# A helical minibinder against the tRNA-splicing endonuclease EndA

This site on the tRNA-splicing endonuclease (EndA) of *Methanosarcina mazei* posed a problem of mixed chemistry. Aliphatic and aromatic side chains lay among both acidic and basic ones, so a binder had to cover a greasy surface while accommodating the charges beside it.

Target sequence: MNLLKTQLKGDRVLAGKEAVAELYKTGYFGRPKDDGLELSLVEAAYLQSRGKLDIELEGKLLGFRAFFEQASLRQQNFELKYIVYKDLKERGYYVQPSAADFRVYPRGSHPGKSAAKIFVHVLSERQPLSVKLLQESVASAENVHKQFILAVVDEESDLTFYEIKSASPKGEMPEPFPAVKADATFLEDRVIAWDAEASGALYSRGFYGKMLDPERLQLSLVESLYLFSRGVIVVRDRKGKIFSFDEFVEKASEIEGSFLRKYSAYKALRDSGHVVKTGFKFGTHFRVYRKVESIEKIPHSEYLVNVIPEDYEFRLPVMSGAVRLANSVRKRMLFAVEKGEEVEYLDIGRVKM

Starting minibinder, 81 residues: SPEIQEEIQKLLKEIQDLAKRAKELGDPLAARLVQFMARIIKEFLERLLYTGDELLLELAKQFIKRLEQRVKRLEQQAEEG

All structures and binding effects described here came from computation, not from measurement. Each variant was made from, and compared with, the best design so far, called the template.

## The binding face of helices 2 and 3

In the starting model, the binder's Phe36, Met37, Ile40, Ile41 and Phe44 on helix 2 covered a hydrophobic patch formed by the target's Leu225, Phe245 and Val249. Helix 3 lay alongside, with its Arg66 and Arg70 paired with acidic target residues.

Predicted binding with Phe63Lys worsened greatly. The binder's Phe63, on helix 3, had rested against the target's Phe228, Ser244 and Phe245, whereas the lysine variant could not be placed reliably on the target. Exchanging a flat, nonpolar ring for a flexible, charged chain probably removed packing and put a charge where it was costly to bury. Phe63 stayed.

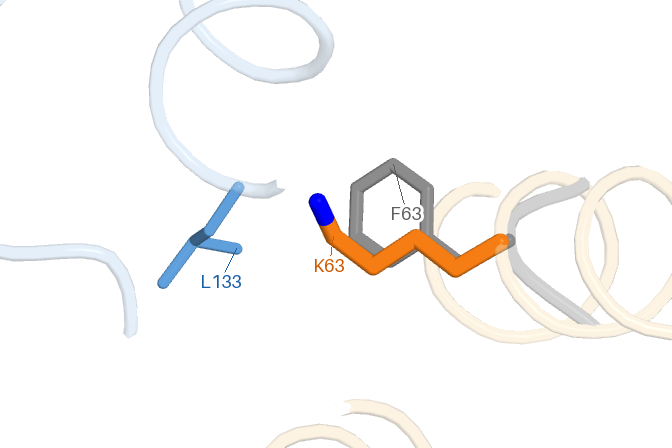
Phe63Lys, with the old binder laid onto the new pose, shows the old side chain in gray, the new one in orange and target Leu133 in blue. Throughout, dashed lines are the polar contacts of just the one model drawn; only those that persist from model to model count as bonds in the text.

The variant with Arg39Met, Leu49Met and Leu55Phe was predicted to bind about as strongly as the template. On helix 2, Met39 gave up the arginine's contact with target Glu341, and position 49 had no lasting partner before or after. On helix 3, Leu55 had only grazed target Lys181, while the larger Phe55 lay against both Lys181 and Ile242. The loss and gain may have cancelled, or each may have mattered little. None of the replacements was kept.

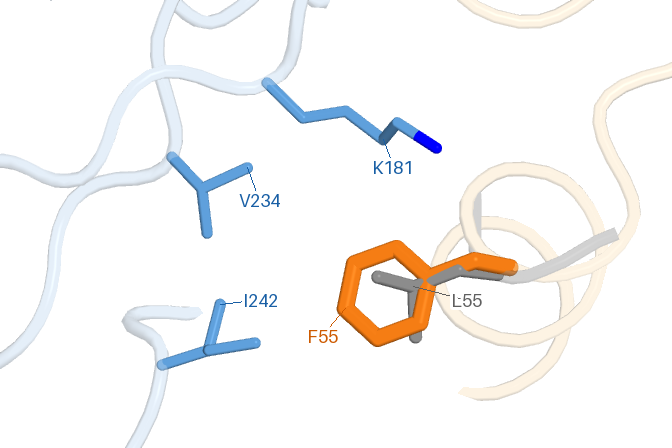
Leu55Phe is shown with target Lys181, Val234 and Ile242.

For this binder, Gln35Arg with Ile40Leu helped predicted binding. Both positions lay on helix 2. Gln35 had made no stable contact, but the longer, positive Arg35 formed a salt bridge with target Glu341. Leu40 kept the isoleucine's contacts with target Leu225 and Phe245 and also reached Tyr263. Nearby, the binder's Phe44 gained a backbone-to-backbone hydrogen bond with target Ser229 and a contact with Gly231. Either the charge pair or the altered packing could have been responsible. This variant became the template.

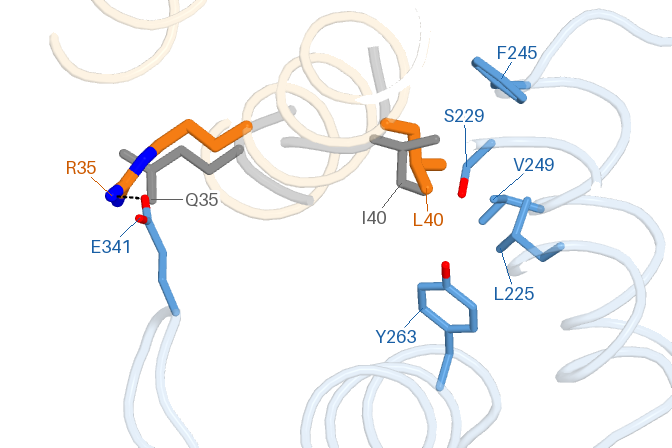
Ile40Leu and Gln35Arg are shown with target residues including Leu225, Phe245, Tyr263 and Glu341.

## Peripheral positions

Introducing Gln16Glu and Leu49Met into the binder kept its computed affinity about level. Neither position 16 on helix 1 nor position 49 on helix 2 engaged the target steadily in either form, which probably explained why the added charge and the more flexible chain made little difference. The template was unchanged.

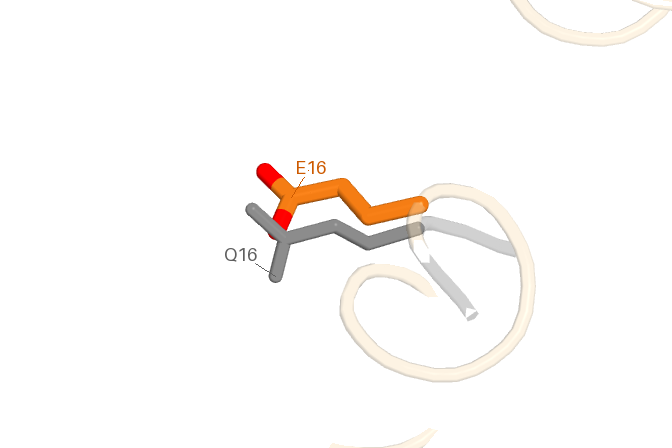
Gln16Glu is shown with no target residue close enough to be drawn.

Modelled binding with Thr51Tyr and Leu55Phe held. At the end of helix 2, Thr51 had just brushed target Ala179, whereas Tyr51 lay on Pro178 and Ala179, a common arrangement for an aromatic ring near proline. Position 55 traded a marginal contact with target Lys181 for packing against Ile242, and the binder's Phe36 lost touch with target Val249. The added loop contacts brought no net benefit, and the variant was set aside.

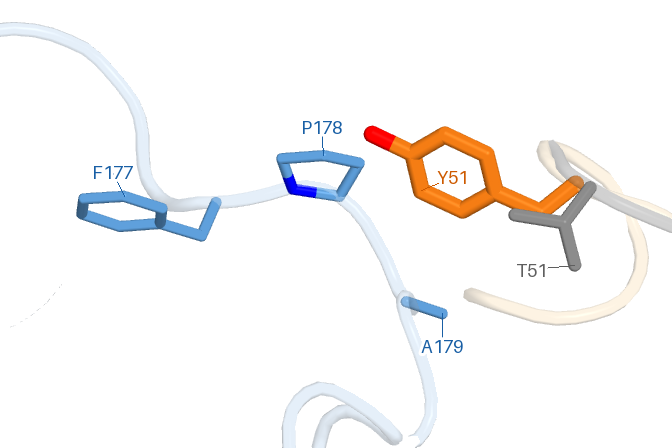
Thr51Tyr is shown with target Phe177, Pro178 and Ala179.

## The middle of helix 2 and its neighbours

The Arg39His variant was expected to bind about as strongly as the template. Arg39 had leaned on target Glu341, while the shorter histidine formed a hydrogen bond with target Lys267. Neighbouring contacts shifted both ways, with target Val249 gaining the binder's Met37 but losing its Phe36. One polar contact apparently substituted for another, and the replacement was not adopted.

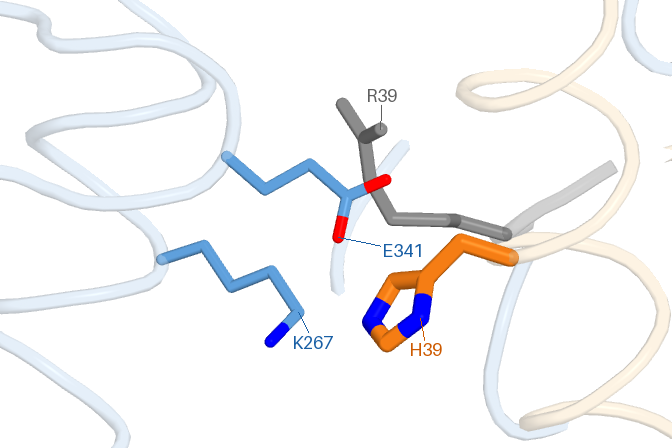
Arg39His is shown with target Lys267 and Glu341.

For this binder, Met37Leu with Arg39Met helped computed binding. In the template, Met37 had contacted only target Asp246, but the branched Leu37 also fitted against Phe245 and Val249. Position 39 moved from target Glu341 to Lys267, whose hydrocarbon stem can accommodate an uncharged methionine. Fuller coverage of the hydrophobic patch was a plausible cause, although neither replacement was tested alone. Both were carried forward.

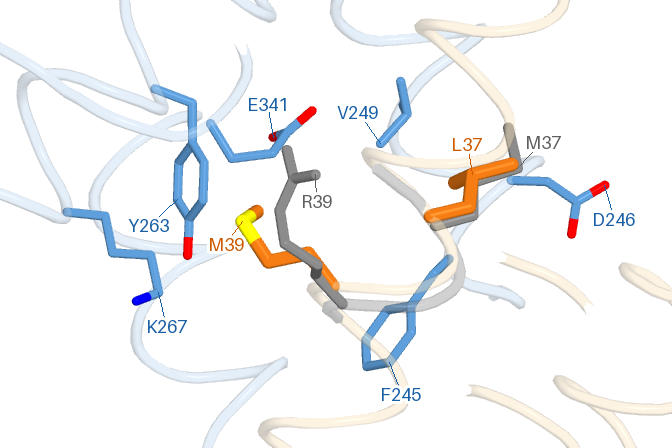
Met37Leu and Arg39Met are shown with target residues including Phe245, Asp246, Val249 and Lys267.

Introducing Leu40Trp, Glu43Ser and Arg66Thr into the binder sharply lowered its predicted affinity. Leu40 had nestled among target Leu225, Phe245 and Tyr263, and Glu43 had formed a salt bridge with target Arg230. On helix 3, Arg66 had hydrogen-bonded to target Ser244 and paired with Asp246 and Glu247. The variant yielded no trustworthy bound structure. Tryptophan may have been too bulky, and the short, neutral serine and threonine could not form salt bridges, but these effects could not be separated. The template stood.

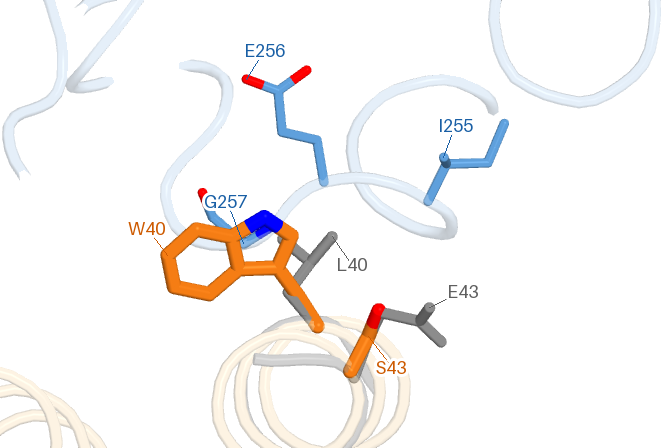
Leu40Trp and Glu43Ser are shown with target Ile255, Glu256 and Gly257, the old binder laid onto the new pose.

Predicted binding with Phe36Met, Leu40Tyr, Leu59Thr and Arg66Lys worsened greatly. The binder's Phe36 had spanned target Leu225, Val249, Leu260 and Tyr263, sharing the patch with its own Leu40. On helix 3, Leu59 had covered target Ile242, and Arg66 had engaged the acidic edge. The variant's placement was too uncertain to define new contacts. A large ring at position 40 was again a suspect, but so were the smaller side chains at 36 and 59 and lysine's more limited hydrogen bonding. All four replacements were dropped.

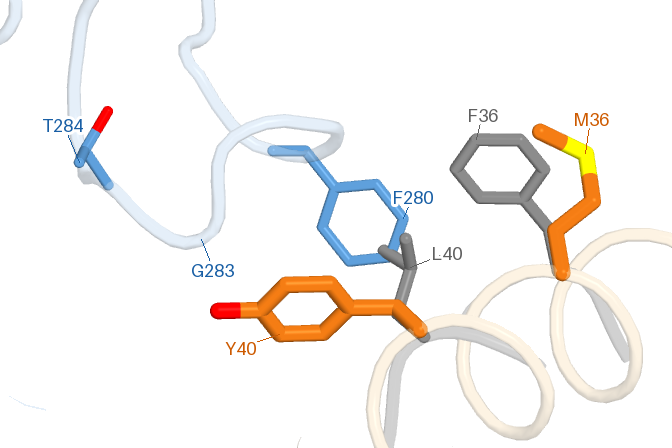
Leu40Tyr and Phe36Met are shown with target Phe280, Gly283 and Thr284, the old binder laid onto the new pose.

## The end of helix 2 and the target's Pro178 loop

The variant with Leu40Ile, Tyr50Gln, Thr51Tyr and Leu55Phe was predicted to bind slightly more strongly than the template. The restored Ile40 kept target Leu225 and Phe245 but released Tyr263. Tyr51 settled on target Pro178 and Ala179, and Phe55 on target Lys181 and Ile242, where the old side chains had made only glancing contact. Position 50 had no steady partner either way. Meanwhile, the binder's Phe44 lost its backbone hydrogen bond, and its Met39 left target Lys267. Since the same aromatic pair had earlier been neutral, the contacts did not clearly explain the small gain. This variant became the template.

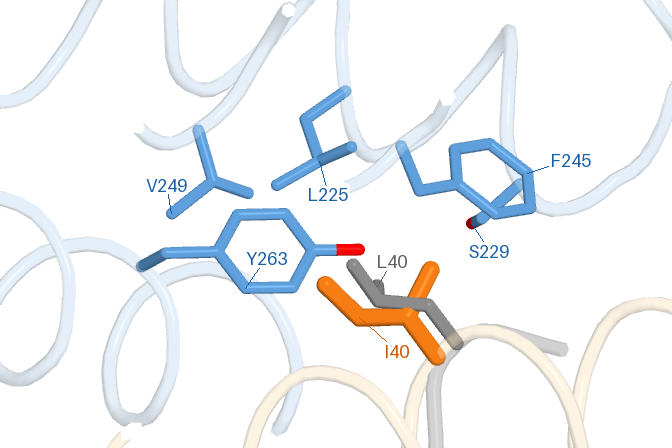
Leu40Ile is shown with target Leu225, Ser229, Phe245, Val249 and Tyr263.

For this binder, Arg47Lys, Gln50Tyr and Tyr51Thr together slightly hindered modelled binding. Lys47, like the arginine, lay against target Arg230, so two positive charges remained close. Tyr50 found no partner, Thr51 let go of target Pro178 and Ala179, and the binder's Glu43 lost its packing against target Lys267. The reduced packing may have contributed, and the template was retained.

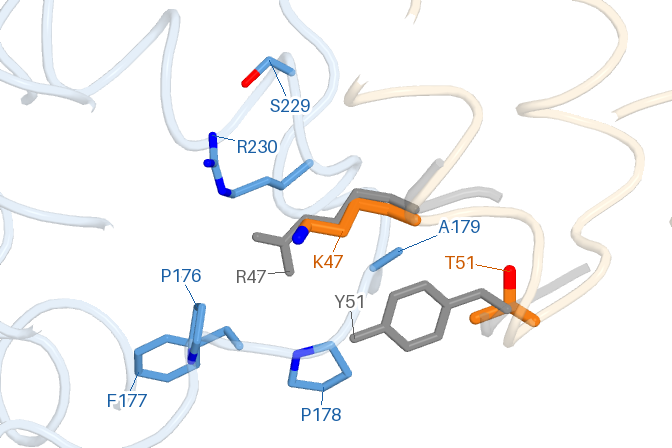
Arg47Lys and Tyr51Thr are shown with target residues including Pro178, Ala179 and Arg230.

Introducing Val34Ile, Gln50Tyr and Tyr51Thr into the binder kept its expected affinity about the same. Positions 34 and 50 on helix 2 had no stable target contact before or after. Thr51 again lost the loop, and the binder's Glu43 lost packing against target Arg230. The ring at 51 thus seemed dispensable. The preceding dip may have come from Arg47Lys, although compensation by Val34Ile here could not be excluded. Nothing was carried forward.

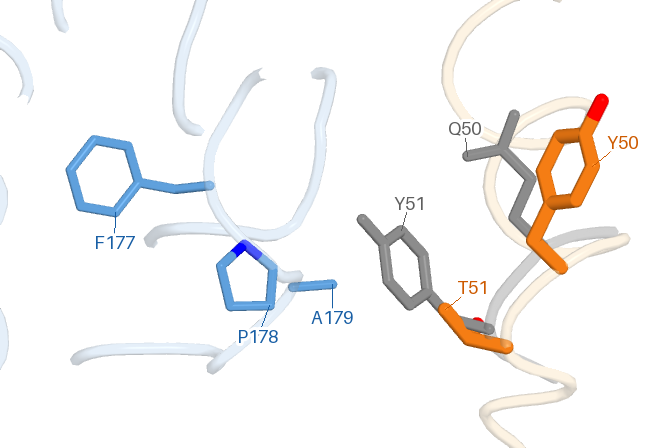
Tyr51Thr and Gln50Tyr are shown with target Phe177, Pro178 and Ala179.

## The target's Phe245 and its acidic edge

Computed binding with Ile40Met and Phe44Trp worsened. On helix 2, Met40 retained target Leu225 and Phe245 and added Ser229. Phe44 had touched target Ser229 and Phe245, but Trp44 kept only the latter. The binder's Leu37 also lost target Val249, while hydrogen bonds appeared elsewhere. The longer chain or the wider ring may have disturbed the fit over the patch, and neither was kept.

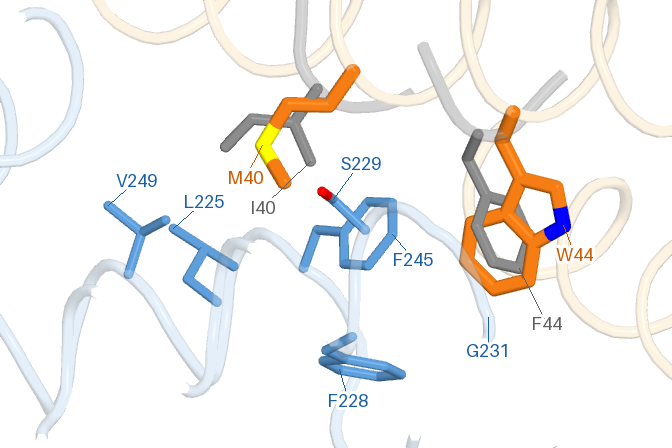
Ile40Met and Phe44Trp are shown with target residues including Leu225, Ser229, Phe245 and Val249.

The Arg66Tyr variant was predicted to bind less strongly than the template. From helix 3, Tyr66 still lay against target Asp246 and Glu247, but it lacked the arginine's salt bridges to them and its hydrogen bond to Ser244. The binder's Glu43 and Phe55 also lost some packing. This single replacement suggested that the acidic edge favored a positive hydrogen-bond donor over a neutral ring. Arg66 stayed.

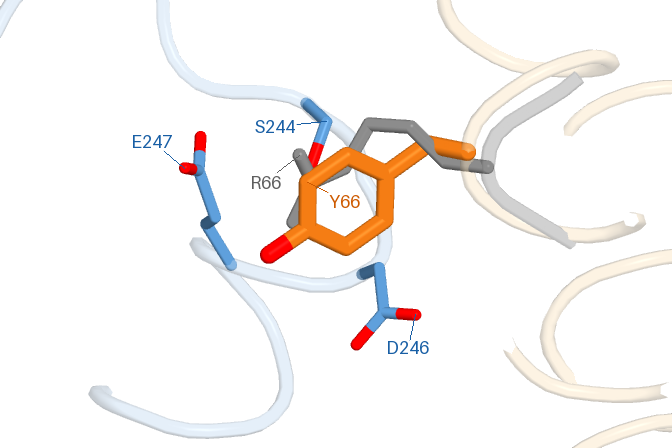
Arg66Tyr is shown with target Ser244, Asp246 and Glu247.

## The whole interface

The best design carried Gln35Arg, Met37Leu, Arg39Met, Tyr50Gln, Thr51Tyr and Leu55Phe, with isoleucine back at position 40. It was predicted to bind far better than the starting design, and its interface was modelled with confidence.

Final sequence: SPEIQEEIQKLLKEIQDLAKRAKELGDPLAARLVRFLAMIIKEFLERLLQYGDEFLLELAKQFIKRLEQRVKRLEQQAEEG

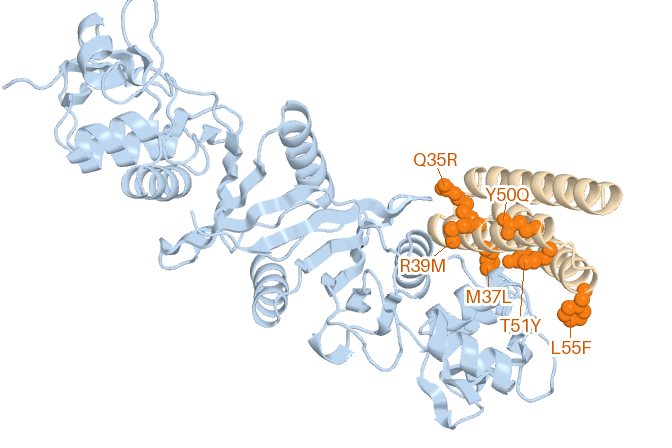
The final complex is shown with the target in pale blue, the binder in pale orange and the side chains that differ from the start as orange spheres.

The predictions favored a closely fitted nonpolar face over target Leu225, Phe245 and Val249. The binder supplied it with phenylalanines at 36, 44 and 63, leucine at 37, isoleucine at 41, and isoleucine or leucine at 40.

Around that face they favored complementary charges, most clearly the binder's Arg66 against target Asp246 and Glu247. The binder's Arg32, Glu43, Asp53 and Arg70 also formed salt bridges, though none was tested alone. Rings at binder positions 51 and 55 covered target loops with uncertain benefit, and position 39 accepted varied chemistry. Neither Arg35 nor Met39 held a steady target contact in the final model.

The predictions argued against lysine at binder position 63 and a neutral ring at 66. Less certainly, because these came in combinations, they also disfavored large rings or methionine at 40, tryptophan at 44, and smaller side chains at 36, 43 and 59.